Fitting a helical minibinder to a leucine rich repeat variant from Myxococcota

The chemical problem at this site was to cover a largely helical surface where leucines, alanines and a phenylalanine lie among histidines and charged groups. Burying the hydrocarbon is favorable, but polar groups covered along with it lose their water and need new partners. The target was a leucine rich repeat variant protein from Myxococcota, possibly one domain of it, and the binder had 65 residues. All the structures and binding outcomes described here were computed, and none was measured.

Target sequence: MGPDHILPRLKAIRDARMRVLALVEGFREGDAGTWVEAFEAIVSRAHLVADPDALEALEAITHAAAEPGLSYEIKKAMYTAATERGMFAIARLFLSVSPNMAPDPQLKKALASERPLKPAGRPLTLGERKALARTHRREELLLLVRDPHPDVVAILLENPHVTETEILKIASTRPAVPASLAKLAAHPRWSVRHAVKRALVMNPSTPLADAIRIVTTLRAQELAELAADPALPEPLRRHAADLHAASQRRPQA

Starting binder: SKQEVAAEALRKGREIVEEADLESEDDREEARDELEEIFDEVASAYPENGRVVDILFFLFVAQLR

A model of the two together, with the target as the first chain:
Amino acid sequence: MGPDHILPRLKAIRDARMRVLALVEGFREGDAGTWVEAFEAIVSRAHLVADPDALEALEAITHAAAEPGLSYEIKKAMYTAATERGMFAIARLFLSVSPNMAPDPQLKKALASERPLKPAGRPLTLGERKALARTHRREELLLLVRDPHPDVVAILLENPHVTETEILKIASTRPAVPASLAKLAAHPRWSVRHAVKRALVMNPSTPLADAIRIVTTLRAQELAELAADPALPEPLRRHAADLHAASQRRPQA
Amino acid sequence: SKQEVAAEALRKGREIVEEADLESEDDREEARDELEEIFDEVASAYPENGRVVDILFFLFVAQLR
């Protein structure tokens, strides 16, 4: 499926799951710039006039962006194209460049949670959120992985029921608090995982010093991708380019 | 329907942001609290897709910065 005339094309597909699959296949064939421009038009119609066709299309797009079979390179291309164009709502769809989140049934049930984290009709205090971050219940964990506060993140990093999936959500979330990403970058168990390293260096909110340190452990192709990513700080892009150039030269001995 | 819940939330959200005094931090905080209450209803209508809720909520909250 191409990005042209997305709304009528999606509407012609009656099955919601088939809409998602059609978009995912289309993402593999199309130019990311053209796709994000089409998505921005849909988001604008949903936002400005509450167009029911645009709202239904947004459901399919959000599921397609989260599809486990969607390659990292496609997600990164979409994110880069959206940020280059100032389309930050669309960039947020692809911020989780790592969630190959095939929803397990428990996770899907948690996203269907009937309650937000407001048990008394009020926002939870920091202390309440920190206490809840020790939970074993995945529905609560899914809500807490979006909590930007570094103390909440620190507790989630030590929670034995948190998996790499949740950690990658934390690392890929935008906007992120730099202190929260710093705690992840320093974590002895999570920070050594390659997927976590990639997510951190590709998040513009990661403190520059941590990103520069992590980038030294990446492969040549990953260094080239970072060097070309305009969403990243110039010093990080330049450092990645220098490391890439060095990796293309033969080591001594 | 979930589309009707979302449409009502979007209309209310536009009114909240348009009526808020964006130079007043108290008004921005109150507008944010009102948006959160409205979007709790949207979250209930979209239980399997929190990303729709996140995107729509972000569009309003970004205007309050």
């Amino acid at each position: 499926m191409g990005p042209d005339h997305i709304l009528p094309r999606l509407k012609a597909i009656r099955d919601a799951r088939m809409r998602v699959l059609a978009l995912v296949e289309g993402f593999r064939e199309g130019d990311a710039g053209t796709w994000v421009e089409a998505f921005e038009a849909i988001v604008s119609r949903a936002h400005l006039v509450a167009d029911p066709d645009a709202l239904e299309a947004l459901e399919a797009i959000t599921h397609a962006a989260a599809e486990p079979g969607l390659s990292y390179e496609i997600k990164k291309a979409m994110y880069t194209a959206a940020t280059e164009r100032g389309m930050f709502a669309i960039a947020r769809l692809f911020l989780s460049v790592s969630p190959n989140m095939a929803p397990d049934p428990q996770l899907k049930k948690a996203l269907a949670s009937e309650r937000p984290l407001k048990p008394a009709g009020r926002p939870l205090t920091l202390g309440e959120r920190k206490a809840l971050a020790r939970t074993h219940r995945r529905e609560e964990l899914l809500l807490l992985v979006r909590d930007p506060h570094p103390d909440v993140v620190a507790i989630l990093l030590e929670n034995p029921h948190v998996t790499e999936t949740e950690i990658l959500k934390i690392a890929s979330t935008r906007p992120a608090v730099p202190a929260s990403l710093a705690k992840l970058a320093a974590h002895p168990r999570w920070s050594v995982r390659h997927a976590v390293k990639r997510a951190l260096v590709m998040n513009p909110s990661t403190p520059l010093a941590d990103a520069i340190r992590i980038v030294t452990t990446l492969r040549a192709q990953e260094l080239a991708e970072l060097a070309a990513d305009p969403a990243l700080p110039e010093p990080l892009r330049r450092h990645a380019a220098d490391l890439h150039a060095a990796s293309q030269r033969r080591p001594q001995a | 329907s979930k589309q009707e819940v979302a449409a009502e939330a979007l209309r209310k959200g536009r009114e909240i942001v348009e009526e808020a005094d964006l130079e007043s931090e108290d008004d921005r905080e109150e507008a944010r609290d009102e948006l959160e209450e409205i979007f709790d209803e949207v979250a209930s209508a979209y239980p399997e897709n929190g990303r729709v809720v996140d995107i729509l909520f972000f569009l309003f909250v970004a205007q309050l910065r």

The starting binder engaged the target through its first and third helices and the loop before the third. On helix 3, Val52, Ile55, Leu56, Phe58, Leu59 and Phe60 formed a hydrophobic face against target Val43, His47, Leu58, Phe88, Ala89 and Leu93. On helix 1, Lys2 formed a salt bridge with target Glu59, and Arg14 hydrogen bonded to the backbone of target His47 and Leu48. Each trial altered the running best, initially this design, and was compared with it.

Trial 1 combined Pro47 to Val, Glu48 to Tyr and Phe60 to Leu, and was expected to reduce affinity sharply. In the loop, Pro47 had made no lasting contact and Glu48 had only grazed target His63, while Phe60 had rested against target His47. The variant could not be placed reliably, so a changed loop and a lost aromatic contact both remained possible causes.

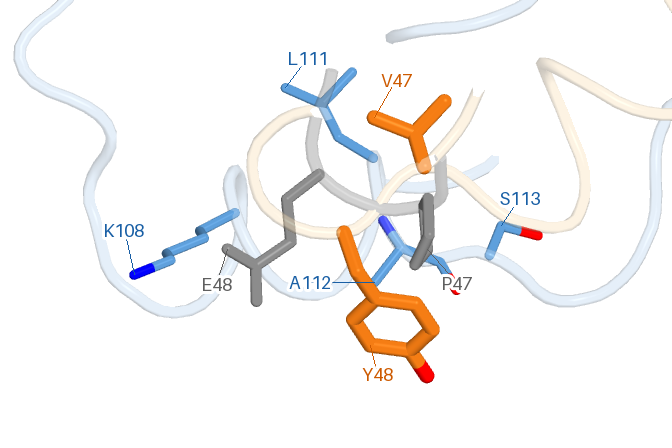
Glu48 to Tyr and Pro47 to Val are shown with target Lys108, Leu111, Ala112 and Ser113, with old side chains gray, new ones orange and target residues blue. Each close-up shows one of several predicted models, with close polar atoms joined by dashes; the description keeps to bonds found in a majority of the models.

Trial 2 made Pro47 to Leu alone, and this too was expected to reduce affinity greatly. No dependable binding mode emerged, although the proline had not been an interface residue. Its ring restricts the backbone, so I inferred that it helped shape the loop leading into helix 3.

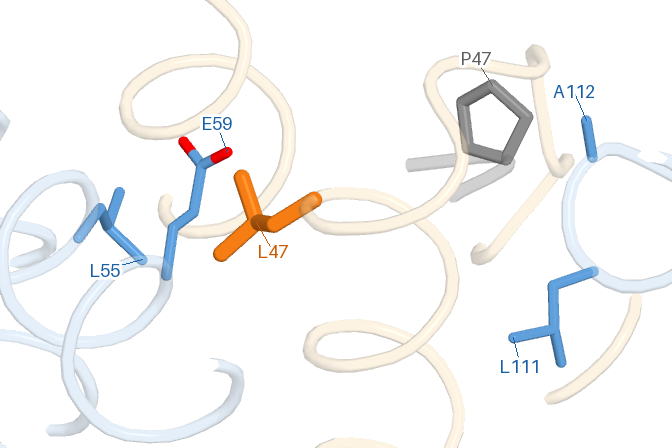
Pro47 to Leu is shown with target Leu55, Glu59, Leu111 and Ala112.

Phe58 to Lys, in trial 3, was expected to reduce affinity severely. The ring had lain against target Phe88, Ala89 and Arg92, and with lysine the complex became uncertain. The substitution probably cost hydrophobic burial while bringing a positive charge close to that arginine.

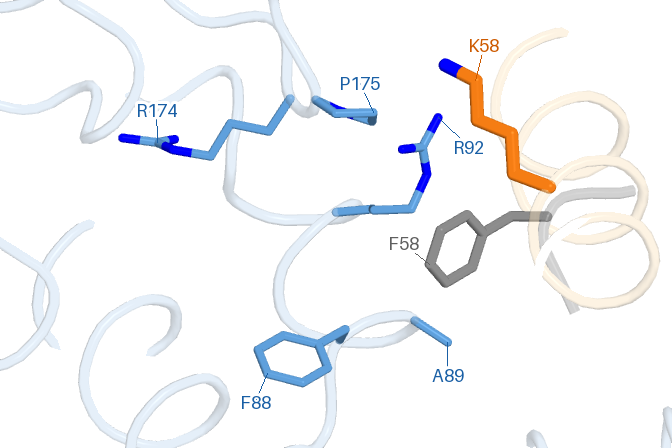
Phe58 to Lys is shown with target Phe88, Ala89 and Arg92.

Trial 4 brought together Ala7 to Phe, Glu36 to Asp and Pro47 to Ala, with a large expected reduction in affinity. Ala7 on helix 1 had just brushed target Ala50, while Glu36 on helix 2 and Pro47 had no regular partners. No reliable complex resulted. This fitted a structural role for the proline, though crowding by the new phenylalanine could also have contributed.

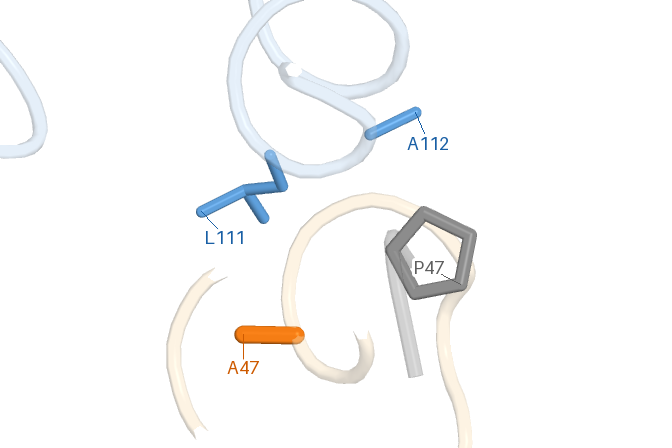
Pro47 to Ala is shown with target Leu111 and Ala112.

In trial 5, Tyr46 to His, Asn49 to Gln and Arg51 to Val were together expected to reduce affinity steeply. Tyr46 had leaned on target Glu59, and Asn49 had hydrogen bonded to target Thr62, His63 and the Glu59 backbone. Arg51, on helix 3, had reached past target Thr62 to the Leu93 backbone, a hydrogen bond that a valine side chain cannot make. With no trustworthy placement, the individual costs could not be separated.

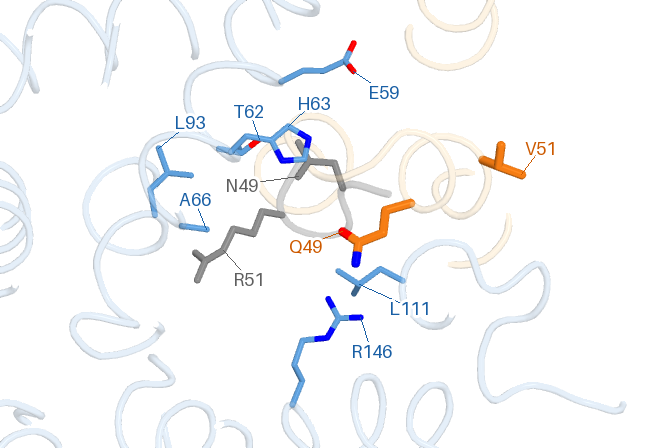
Arg51 to Val and Asn49 to Gln are shown with target Glu59, Thr62, His63 and Leu93.

Trial 6, Glu37 to Arg, was expected to reduce affinity by a wide margin. This helix 2 glutamate had made no persistent contact, and the variant found no definite position on the target. Reversing the charge may have disturbed the binder's own electrostatics, but the contacts offered no explanation.

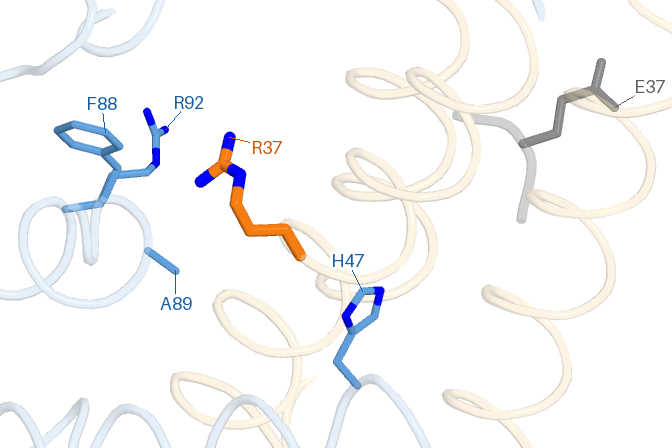
Glu37 to Arg is shown with target His47, Phe88, Ala89 and Arg92.

Trial 7 introduced Leu22 to Phe, Glu48 to Asp and Ala62 to Gln, which together were expected to enhance affinity. Loop position 22 had no lasting contact before or after, Asp48 gave up the glancing contact with target His63, and Gln62 on helix 3 just reached target Phe88. The binder shifted, bringing its Leu10 against target Leu55 and its Leu56 against target Ala46. That added hydrophobic contact may have mattered, though no single substitution could be credited. All three were carried forward in the running best.

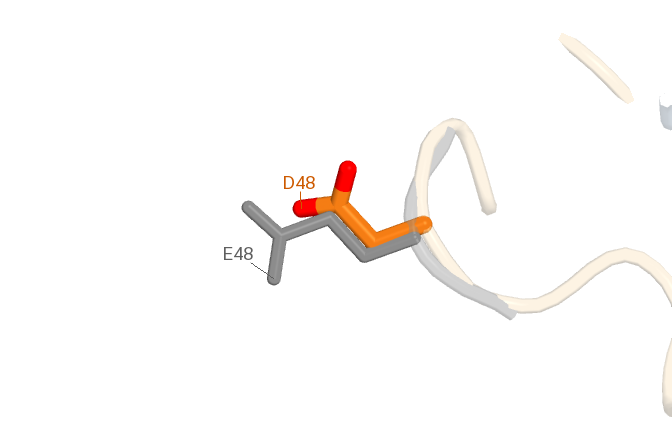
Glu48 to Asp is shown, with no target residue close enough to draw.

Glu25 to Gln, Arg51 to Lys and Phe58 to Gly made up trial 8, which was expected to reduce affinity. The binder took a different pose. Position 25 on helix 2 lost a faint contact with target Arg219, and Lys51 lay against target Leu55, without the arginine's contacts to target Thr62 and Leu93. Gly58 kept none of the ring's contacts with target Phe88, Ala89, Arg92 and Thr216. Losing the anchors at 51 and 58 plausibly let helix 3 move.

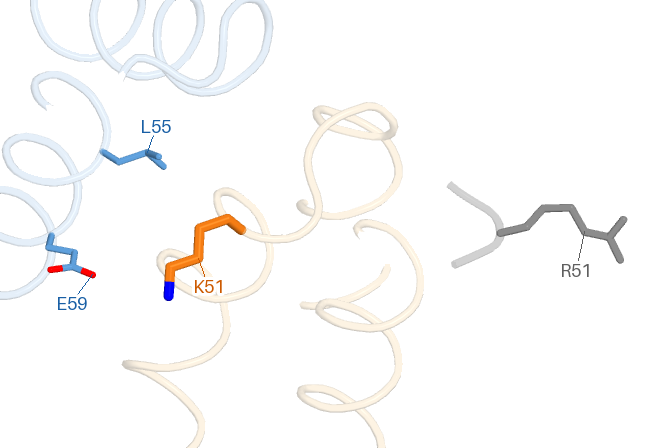
Arg51 to Lys is shown with target Leu55 and Glu59.

Trial 9 joined Ala43 to Asp, Ser44 to Ala and Leu56 to Arg, and the expected reduction in affinity was large. On helix 2, Ala43 had met target Pro188 and Ser44 had lacked a partner, while Leu56 had sat against target Ala46 and Leu58. The variant had no credible placement. Putting charges at two nonpolar contacts seemed the likeliest cause, since burying a charge costs its hydration.

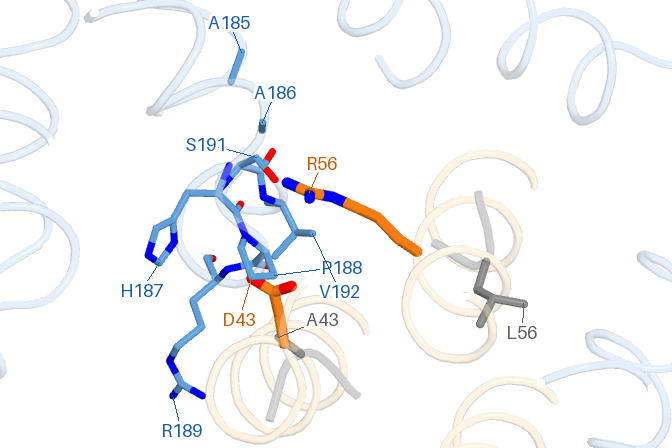
Leu56 to Arg and Ala43 to Asp are shown with target His187, Pro188, Arg189 and Val192.

Gln3 to Phe, in trial 10, was expected to reduce affinity markedly. The glutamine, near the start of helix 1, had rested on target Pro52. An aromatic ring can pair well with proline, yet here the binding mode became unresolved.

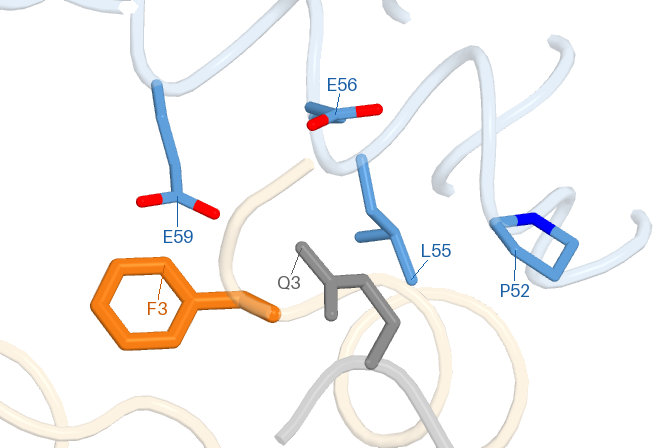
Gln3 to Phe is shown with target Pro52, Leu55, Glu56 and Glu59.

Trial 11, Gln3 to Met, was also expected to reduce affinity, though less drastically. The binder adopted another pose, in which Met3 held no contact with target Pro52 or any other residue. Because both a rigid and a flexible hydrophobe fared worse, I inferred that this edge position suited a polar amide.

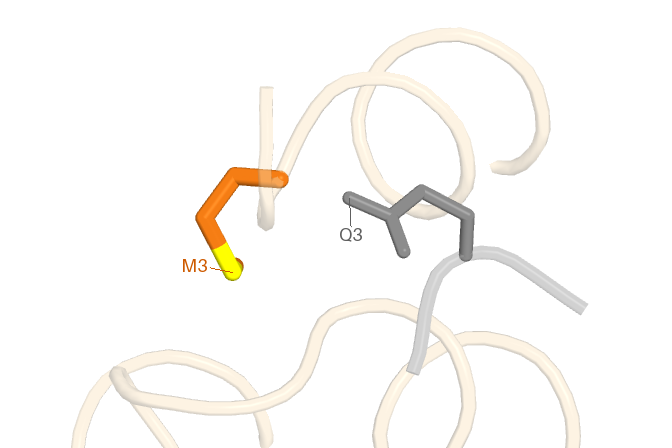
Gln3 to Met is shown, with no target residue within drawing range.

In trial 12, Phe57 to Leu was expected to reduce affinity heavily. This helix 3 ring had only skimmed target Lys197, yet the variant could not be positioned with any certainty. So marginal a contact did not explain the result.

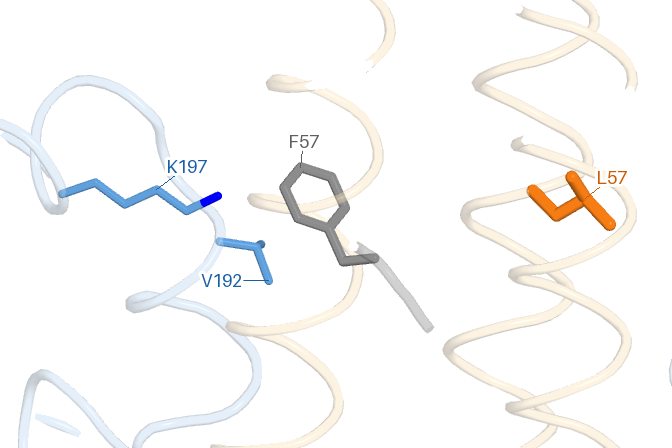
Phe57 to Leu is shown with target Val192 and Lys197.

Trial 13, Glu25 to Ala, was expected to leave affinity about unchanged. The faint contact with target Arg219 disappeared, and a shift in pose parted binder Leu56 from target Ala46. Neither contact appeared essential, and the running best kept its glutamate.

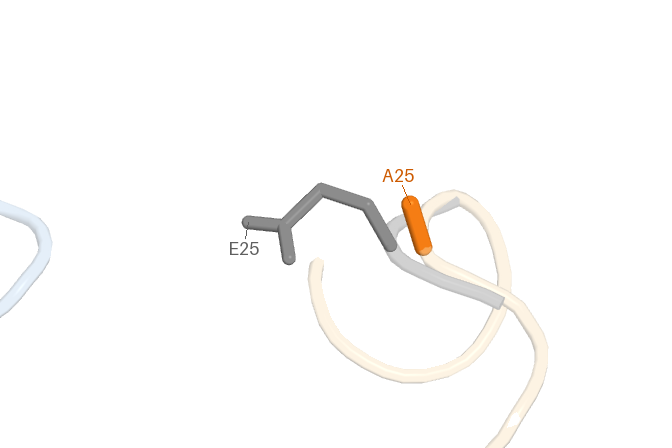
Glu25 to Ala is shown, with no target residue near enough to include.

Arg14 to His, in trial 14, was expected to enhance affinity. The histidine kept the hydrogen bond to the target His47 backbone and the contacts with target His47 and Leu48, but lost arginine's bond to the His47 side chain. As the binder shifted, its Leu10 moved from target Leu55 to His47, its Asn49 regained the bond to the target Glu59 backbone, and its Leu56 left target Ala46. A compact, mostly neutral ring may have made the backbone bond at a lower cost in flexibility and desolvation. His14 joined the running best.

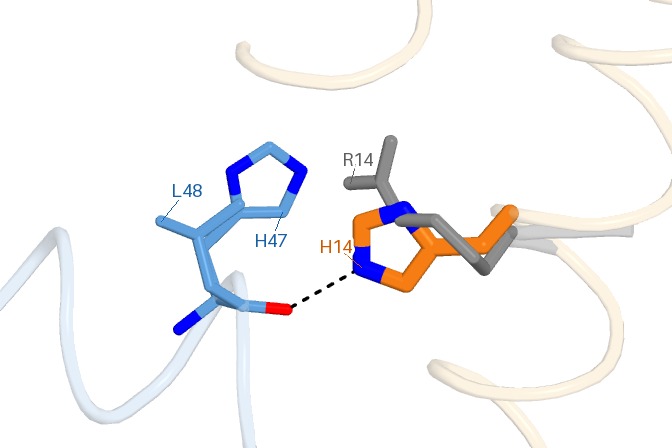
Arg14 to His is shown with target His47 and Leu48.

Trial 15 combined Asp40 to Thr, Asp48 to Gln and Asn49 to Gln, and was expected to reduce affinity strongly. Asp40 on helix 2 had no consistent partner, Asp48 had lightly touched target His63, and Asn49 had bonded to target Glu59, Thr62 and His63. No convincing complex was found. As in trial 5, the longer amide at 49 may have fitted the loop poorly, but it was never tested alone.

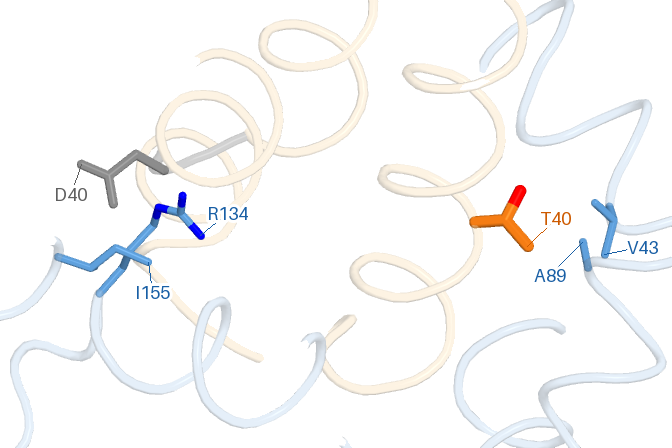
Asp40 to Thr is shown with target Val43, Ala89, Arg134 and Ile155.

In trial 16, Ala45 to Met, Ile55 to Leu and Phe57 to Leu were together expected to enhance affinity, and all were kept. Binder Leu55 retained the isoleucine's contacts with target Ala89 and Leu93 and also reached target Val43, perhaps because leucine branches farther from the backbone. Position 45 on helix 2 and position 57 had no stable contacts before or after. A shift brought binder Leu10 against target Leu55 and binder Leu56 against target His47, while Tyr46 left target Glu59 and Asn49 lost its bonds to target Glu59 and Thr62. Better hydrophobic fit may have outweighed those losses, but no substitution could be singled out. Phe57 to Leu, so costly alone in trial 12, evidently depended on its context.

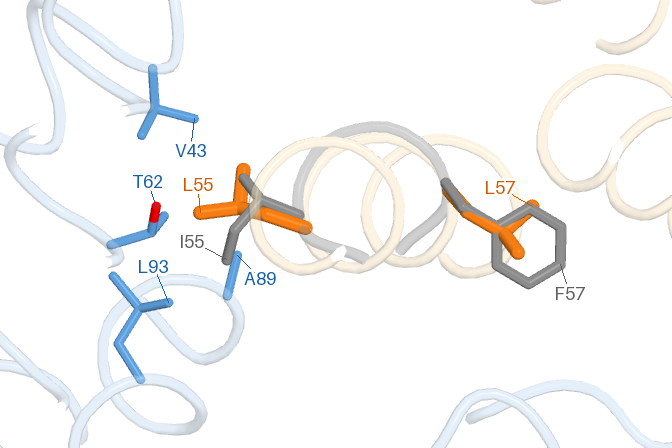
Ile55 to Leu and Phe57 to Leu are shown with target Val43, Thr62, Ala89 and Leu93.

That variant was the best overall, carrying His14, Phe22, Met45, Asp48, Leu55, Leu57 and Gln62. Its interface was predicted with confidence, and it was expected to enhance affinity greatly relative to the start.

Final binder: SKQEVAAEALRKGHEIVEEADFESEDDREEARDELEEIFDEVASMYPDNGRVVDLLLFLFVQQLR

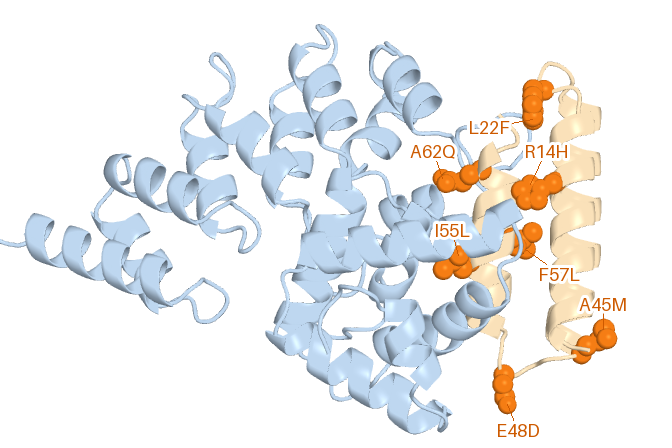
The whole final complex is shown with the target pale blue, the binder pale orange and the side chains that differ from the start as orange spheres.

The predictions favored a hydrophobic face on binder helix 3, with Val52 against target Leu58, Glu59 and Thr62, leucines at 55 and 59 over target Val43 and Ala89, and an aromatic ring at 58 against target Phe88, Ala89, Arg92 and Leu111. Target His47 was a focal point, covered by binder Leu56, Leu59 and Phe60 and hydrogen bonded by Gln63 and, through its backbone, by His14. Binder Leu10 added nonpolar contact with target Ala50 and Leu55. At the edges, the predictions favored polar residues: Lys2 paired with target Glu59, Gln3 beside target Pro52, and Arg51 reaching the backbone of target Thr62 and Leu93. They disfavored lysine at binder position 58, hydrophobes at 3, arginine at 37 and replacement of Pro47. On the weaker evidence of combined substitutions, they also argued against a charge at 56 and against replacing Asn49 or Arg51.